Biochemist: Let's begin with the patch of the target that the binder covers. The target is farnesyl diphosphate synthase, an enzyme that builds isoprenoid chains, or perhaps one domain of it. The patch is mostly helical, with oily residues in the middle and acidic ones around them. The binder is a small protein with two long helices.
Target sequence: MYLAGIEGEKEHTNAKKILLEIGELFQTQDDYLDLFGDPSVTGKIGTDIHDSKCSWLVIQYLQRTSPEQRHILQENYGQKEAEKVARVKTLYEELNLQAMFTQYEEDCYSHLLSLIEQCSSPLPPAIFLRLAR
Starting binder: DKDSDDDDDFRRARRKRLKRRLEILEELLKFLKRLLEEEKKSKKGKSGEVEEFEEFLEMAEKEIKKIKKFL

Computed backbone of the complex, before any changes:
Amino acid sequence: MYLAGIEGEKEHTNAKKILLEIGELFQTQDDYLDLFGDPSVTGKIGTDIHDSKCSWLVIQYLQRTSPEQRHILQENYGQKEAEKVARVKTLYEELNLQAMFTQYEEDCYSHLLSLIEQCSSPLPPAIFLRLAR
Amino acid sequence: DKDSDDDDDFRRARRKRLKRRLEILEELLKFLKRLLEEEKKSKKGKSGEVEEFEEFLEMAEKEIKKIKKFL
């Protein structure tokens, strides 16, 4: 026996999942733009490095670097001197974090659009994709 | 000039990002509106699920409005 309440719970759970994943992507984008966004376009000057925020950028840096590179970061992070903030930005650029973020961003958009489409379809996604060819 | 090219690149990337955010949120809105309509037709009347879907819809609409200010 199939119950309509079970379908409503699944759709509700899917809506929450989609909303959470959108929120995570948008927060990661905001972390990136805090440093690499143009203030004339974003409307604000970034402060995350100065404020020692645990942003997506610093997390990626720490995960992908040597102890020596981490030491250089630690010497410059969370400080108000403009040169030290600029040094942290240069460390991120040397690691190619801008390109890495661009790829992550595109992958997330593709995933989210596919997820919303799958959750919106009344047919099984695999059968629907075959028919759409 | 490299500085001019870099500024144009930032504007294009920012605009592309905002348009993609808008695309995702508009697809989410379509999904949420369909779910809300189906829940109202189910003869269960108002439930906690309907109220939560209405909250999700409001959150998405607020974010869409914020994005449109920058476009």
What holds them together at the outset?

Structural biologist: Everything here, poses and outcomes alike, is computed; nothing was measured in a laboratory. In the starting model, helix 1 of the binder does most of the work. Its I24, L25, L28 and F31 lie along the target's oily strip, which includes I22, F26, L112 and L113. Its R17 and R21 form salt bridges with the target's E105 and D30. On helix 2, E52, F53 and F56 sit around the target's H12, K16 and L19. This is our first reference.

Biochemist: Does D7K+R34H, with both replacements on helix 1, leave binding unchanged?

Structural biologist: No, predicted binding goes down, and by a lot. In the reference, D7 sits near the target's D38, a like charge, and R34 only grazes E11, C119 and S120. The mutant gets no reliable pose, so its new contacts can't be read. Lysine ought to suit D38 better, so the old contacts don't explain the loss. The reference stays.

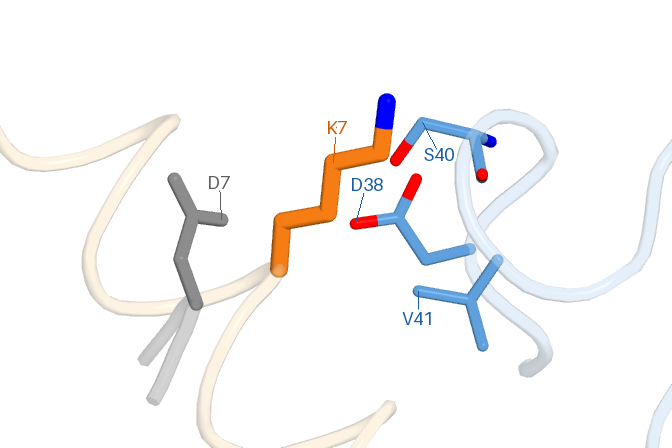
D7K, with the new side chain in orange, the old one in gray and the target's D38, S40 and V41 in blue. Throughout, dashed lines are the polar contacts of just the one model drawn; the text goes by what most predictions agree on, which may be fewer bonds.

Biochemist: Briefly: R20E+E38D, again on helix 1, and binding?

Structural biologist: Impairs it, by a large predicted margin. R20 rests on the target's Y109, and E38 sits near E11, where aspartate would keep the same charge. Again there is no trustworthy pose. My inference is that E20 brings a negative charge towards a stretch of target that already holds E105 and E106. The reference is unchanged.

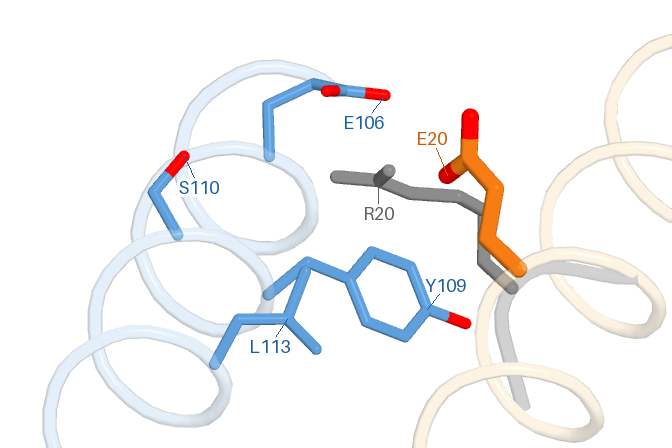
R20E laid onto the earlier design's pose, with the target's E106, Y109, S110 and L113.

Biochemist: Could R14K+F31M cost the binder some of its grip on the target?

Structural biologist: Yes, the predicted grip loosens severely. R14 lies against the target's V41, and F31 covers A15, I18, C119 and S120. Lysine keeps the charge and methionine stays oily, yet the model finds no dependable pose. The contacts don't tell us why, and we keep the reference.

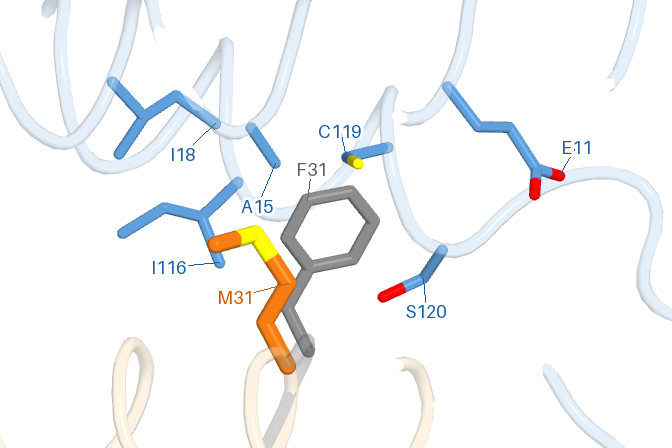
F31M beside the target's E11, A15, I18, I116, C119 and S120.

Biochemist: Does D6S+F31L+F70R reduce the binder's affinity for the target? F70 is near the end of helix 2.

Structural biologist: No, predicted affinity seems to increase. Positions 6 and 70 have no steady target contact before or after. L31 keeps C119 but gives up A15, I18 and S120, while the binder's R34 now settles on S120. Perhaps the smaller leucine leaves R34 more room, though the contacts don't really account for the gain, and the three replacements can't be separated. All three carry forward in the new reference.

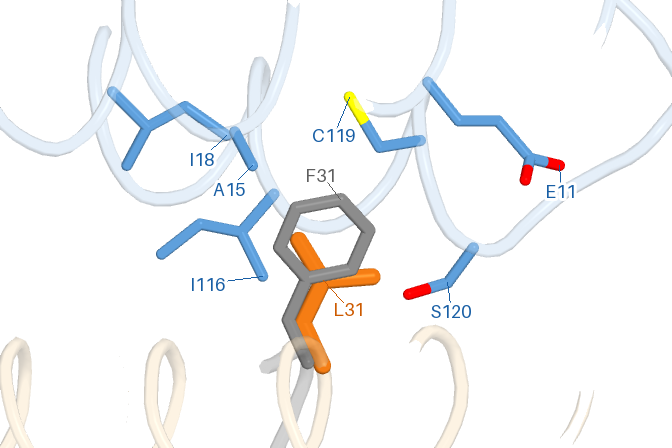
F31L beside the target's E11, A15, I18, I116, C119 and S120.

Biochemist: I'm thinking about R17F+R21Q+F56M for the binder. Worth it?

Structural biologist: Probably not; binding is predicted to fall sharply. F17 still covers the target's Q29 and L33 but loses the salt bridge with E105. Q21 keeps F26 and a hydrogen bond to Q29, but loses its salt bridge with D30 and its bond to F26's backbone. M56 still covers K16 and L19 and adds A15. The likeliest reason is the loss of two positive charges that faced acids. The reference holds.

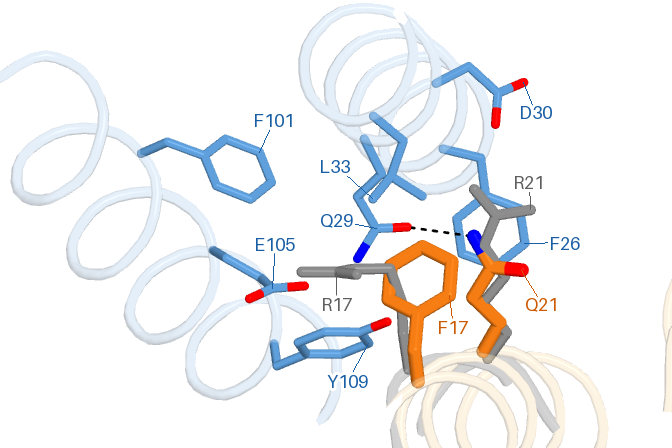
R17F and R21Q among the target's F26, Q29, D30, L33, F101, E105 and Y109.

Biochemist: Estimate whether E38N+E49D improves, impairs or maintains binding.

Structural biologist: Likely maintains, by the prediction. N38 removes a like charge near the target's E11 but makes no steady contact of its own. D49, on helix 2, just brushes H12. The binder's R34 gains a hydrogen bond to S120's backbone. Relieving the repulsion at E11 seems to matter little here. Neither replacement is carried forward.

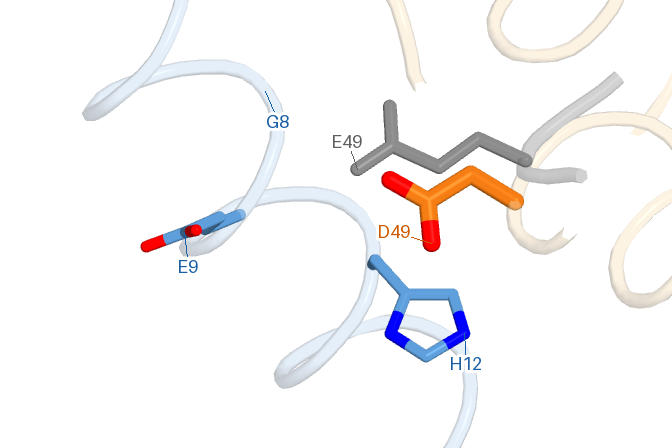
E49D near the target's G8, E9 and H12.

Biochemist: Does R17Q+R21H+L31M leave binding unchanged?

Structural biologist: No, predicted binding goes down, plainly but not drastically. The pose shifts. Q17 only skims the target's T102 and E106, while H21 leaves D30 and F26 for E105, Y109 and E106. M31 keeps C119 and adds I116. The binder's R14 picks up a salt bridge with E105 but leaves V41, and F10 leaves D38. I'd infer that losing the charge pairing with D30 hurts. The reference stays put.

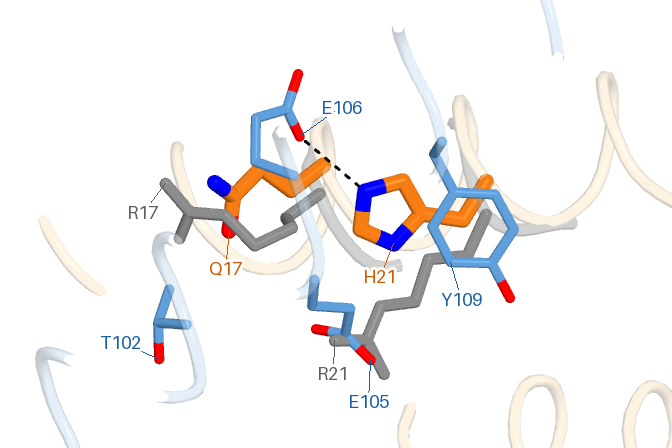
R21H and R17Q in the new pose, with the old binder laid onto it and the target's T102, E105, E106 and Y109.

Biochemist: Briefly: A13M+F53I, one on each helix, and binding?

Structural biologist: Improves it, according to the prediction. M13 touches nothing steadily on the target, just like A13. I53 still lies on H12, as F53 did. The binder's R17 now also packs against E105 and lets go of Q29. Such small changes don't explain the gain, nor say which replacement brings it. Both join the reference.

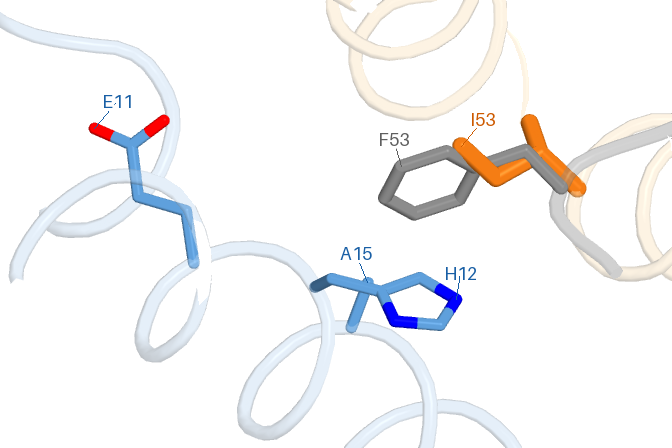
F53I near the target's E11, H12 and A15.

Biochemist: Could I24L+I53Y+M59I cost the binder some of its grip on the target?

Structural biologist: Yes, the predicted grip loosens greatly, and the binder lands in a different pose. I24 had been buried among the target's I22, F26, Y109, L112, L113 and I116; L24 meets R130 and L131 instead. Y53 leaves H12 and only brushes P122. I59 keeps L19 and adds K16 and L20. With everything moved, no single replacement can be blamed. The reference remains.

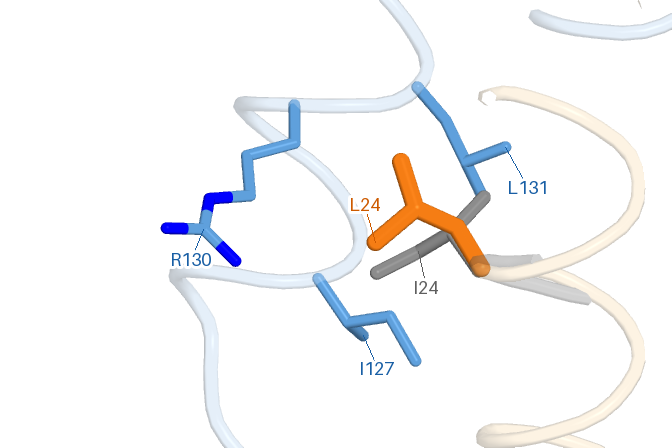
I24L in the new pose, with the old binder laid onto it and the target's I127, R130 and L131.

Biochemist: Does D7S+F10Y+R17F reduce the binder's affinity for the target?

Structural biologist: No, predicted affinity seems steady. S7 makes a hydrogen bond to the target's D38. Y10 moves from D38 to L33, G37, V41 and T42. F17 loses the salt bridge with E105 but spreads over Q29, Y32, L33, F101 and E105, and the binder's R20 now pairs with E105. The added aromatic contact may offset the lost charge pair at position 17. With no gain, the reference doesn't change.

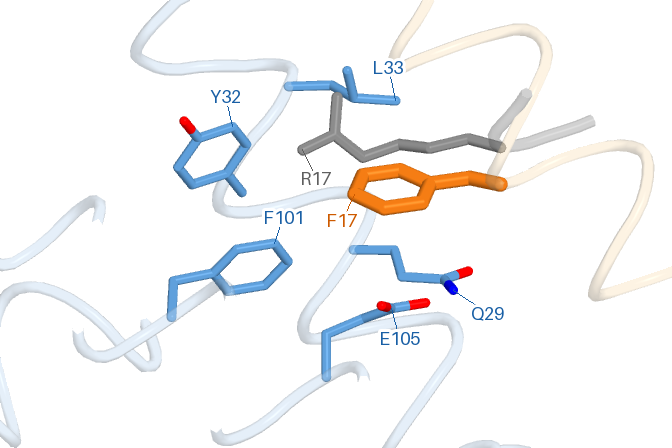
R17F among the target's Q29, Y32, L33, F101 and E105.

Biochemist: I'm thinking about R17F+E52D+E63M for the binder. Worth it?

Structural biologist: Probably not; a large fall in binding is predicted, again with a different pose. This time F17 covers only the target's L33 and has no partner for E105. D52 keeps its hydrogen bond to H12 but loses the salt bridge with K16. M63, on helix 2, gains F26. Two lost salt bridges are a plausible reason, though the moved pose clouds it. We keep the reference.

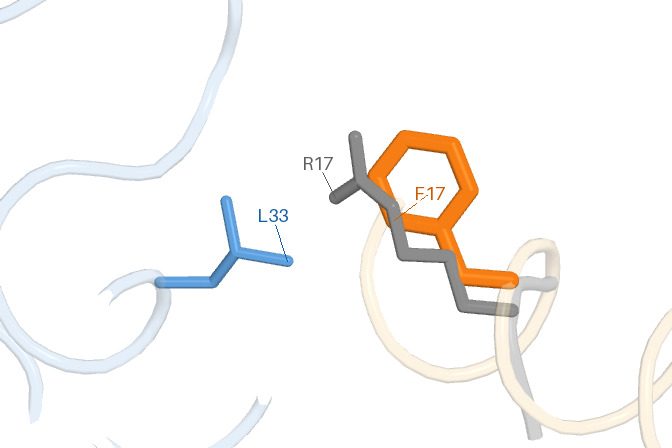
R17F in the new pose, with the old binder laid onto it and the target's L33.

Biochemist: Estimate whether R17P+E23N+E27A, all on helix 1, improves, impairs or maintains binding.

Structural biologist: Likely impairs, with a large predicted loss. P17 keeps the target's L33 but not E105. N23 has no steady contact, and A27 keeps I116 but drops L113. The binder's R14 gains a salt bridge with D38, yet L35 leaves E11 and I53 leaves H12. Proline generally disrupts helices, which probably matters in the middle of this one. The reference stands.

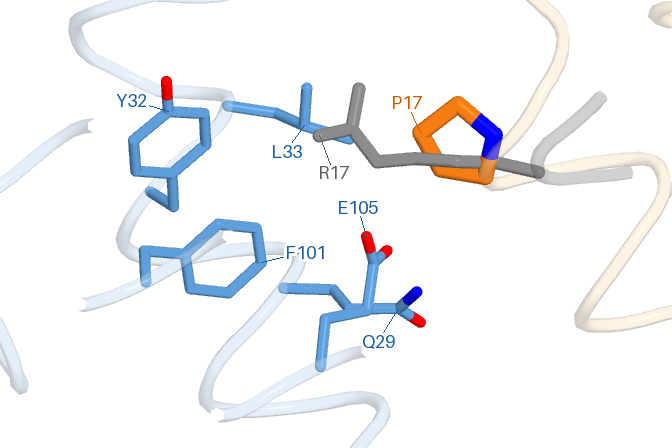
R17P near the target's Q29, Y32, L33, F101 and E105.

Biochemist: Does F10L+L32Y+F56K leave binding unchanged?

Structural biologist: No, predicted binding goes down heavily, and no pose can be trusted. In the reference, F10 lies on the target's D38, L32 skims A15, and F56 covers K16 and L19. K56 would set a positive charge near the target's own K16, which may contribute, but the three can't be told apart. The reference is kept.

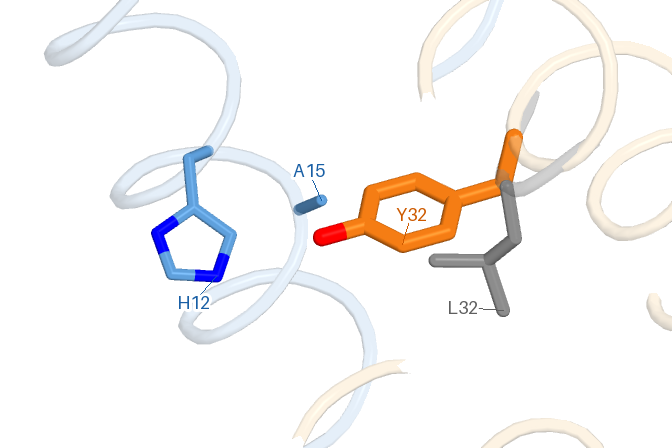
L32Y laid onto the earlier design's pose, with the target's H12 and A15.

Biochemist: Briefly: E23F+E52D+I53Y and binding?

Structural biologist: Improves it, by the prediction. E23 only skimmed the target's L113, whereas F23 packs firmly there. D52 gives up the salt bridge with K16 but keeps its hydrogen bond to H12 and now packs on it too. Y53 stays on H12 and adds a hydrogen bond to its backbone. An oily ring suits L113 better than an acid, which may help, but the three came together. All are carried forward.

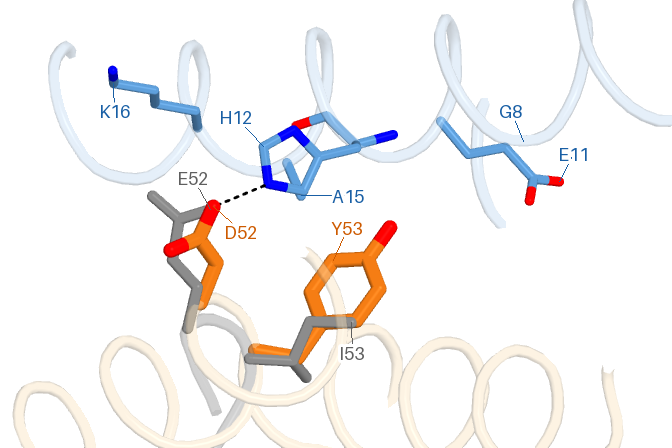
I53Y and E52D around the target's G8, E11, H12, A15 and K16.

Biochemist: Could R20I+R21W+R34M cost the binder some of its grip on the target?

Structural biologist: Yes, the predicted grip loosens drastically, with no dependable pose. In the reference, R20 pairs with the target's E106 and lies on Y109. R21 pairs with D30 and bonds to Q29 and F26's backbone. R34 bonds to C119's backbone. The replacements remove three positive charges, two of them paired with acids, and that is the likely reason. The reference is untouched.

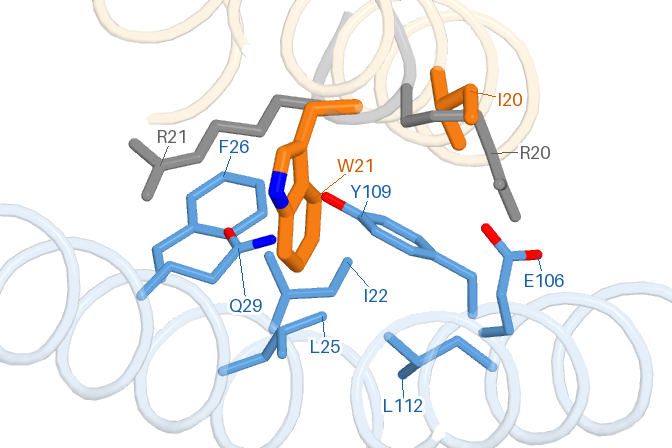
R21W and R20I laid onto the earlier design's pose, with the target's I22, L25, F26, Q29, E106, Y109 and L112.

Biochemist: Does K16E+R17A+D52E reduce the binder's affinity for the target?

Structural biologist: Yes, predicted affinity seems to decrease, and by a wide margin. The binder's K16 has no steady contact in the reference, R17 holds the target's L33 and E105, and D52 holds H12. The mutant has no reliable pose. Taking positive charge away from helix 1 near E105 and E106 is a likely cause. The reference stays.

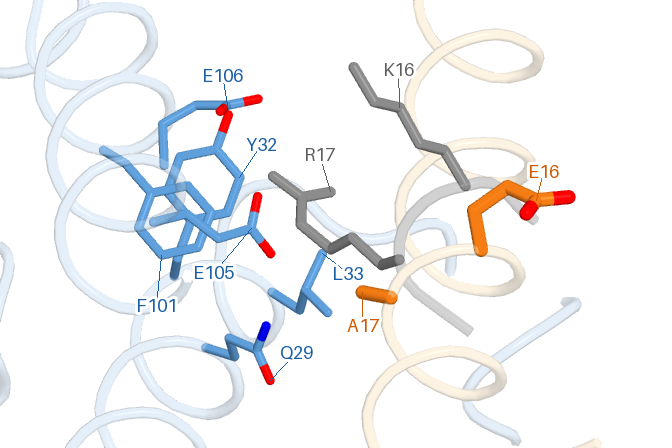
R17A and K16E near the target's Q29, Y32, L33, F101, E105 and E106.

Biochemist: I'm thinking about R14Y+R20E+L31I for the binder. Worth it?

Structural biologist: Probably not; binding is predicted to fall, though less severely. Y14 keeps the target's V41 and adds L33 and T42, and I31 keeps C119 and adds I116. E20 still touches Y109 but loses the salt bridge with E106. Acid facing acid there is my best guess at the cost, since the other two gain contacts. The reference holds.

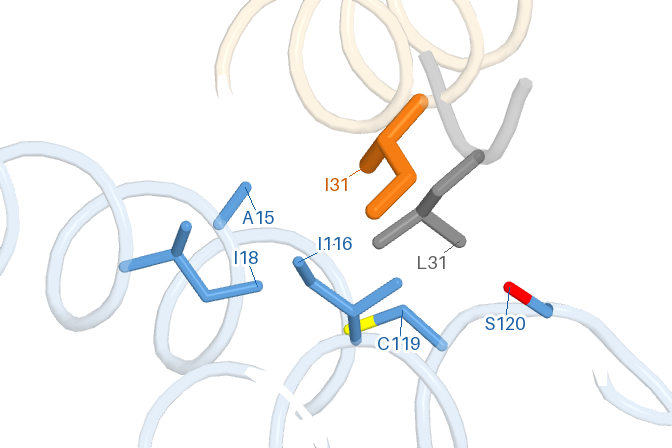
L31I beside the target's A15, I18, I116, C119 and S120.

Biochemist: Estimate whether F10Y+F56E improves, impairs or maintains binding.

Structural biologist: Likely impairs, by a plain predicted margin. Y10 keeps the target's D38 and adds V41. E56 keeps L19 but no longer packs on K16. Nearby, D52 loses H12 altogether, and Y53 trades its bond to H12's backbone for another bond to H12. A charged glutamate is probably a poorer cover for L19 than phenylalanine. Neither replacement is kept.

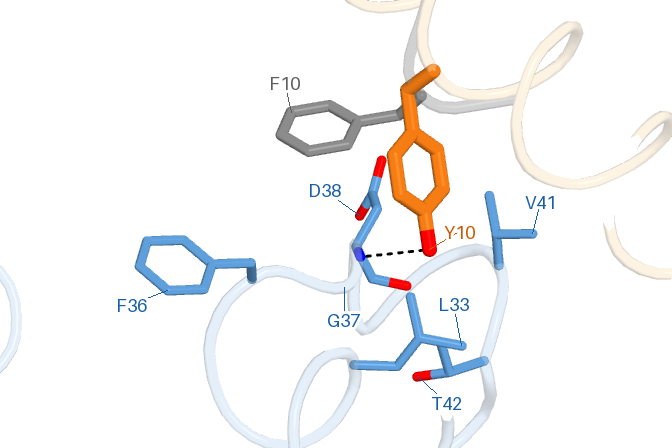
F10Y near the target's L33, F36, G37, D38, V41 and T42.

Biochemist: So which design ends up on top?

Structural biologist: The reference that came out of E23F+E52D+I53Y. Against the starting binder it carries D6S, A13M, E23F, F31L, E52D, F53Y and F70R, and its predicted binding is far better.
Best design: DKDSDSDDDFRRMRRKRLKRRLFILEELLKLLKRLLEEEKKSKKGKSGEVEDYEEFLEMAEKEIKKIKKRL

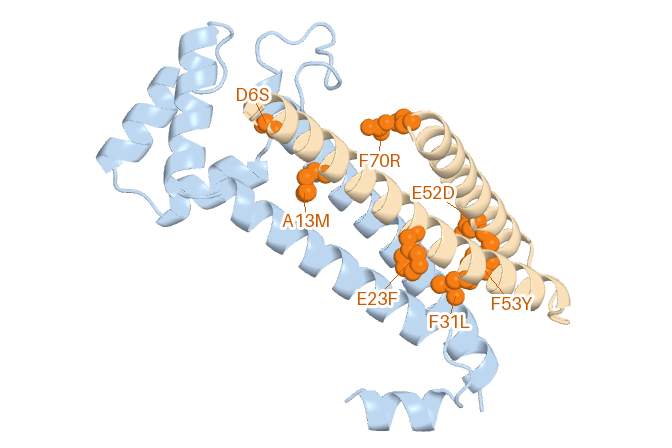
The whole final complex, with the target in pale blue, the binder in pale orange and the side chains that differ from the start as orange spheres.

Biochemist: What does this target want from a binder, then?

Structural biologist: The predictions favor arginines at 17, 20 and 21 on helix 1, facing the target's E105, E106 and D30. Every mutant that changed R20 or R21 is predicted to bind worse. Those that changed R17 are too, except one where F17 came with D7S and F10Y and binding held level. All of these were combined changes, so the evidence is strong for the group and weaker for each residue.

Biochemist: And the oily strip?

Structural biologist: It calls for oily side chains at 23, 24, 25, 28 and 31. I24 is the most buried, and its one replacement came with a lost pose. Leucine at 31 arrived with a gain, while methionine and isoleucine there appeared only in weaker mutants. On helix 2, D52 and Y53 suit H12 in the best design, though each also appeared in a mutant that did badly. F56 is best left aromatic over K16 and L19: methionine, lysine and glutamate all came with losses.

Biochemist: What should a designer avoid?

Structural biologist: Acids facing E105 and E106, proline in the middle of helix 1, and stripping out several arginines at once. Easing the like charge near E11 isn't a priority, since doing so brought no predicted gain. D6S, A13M and F70R came along with gains but touch nothing steadily on the target, so their value remains open.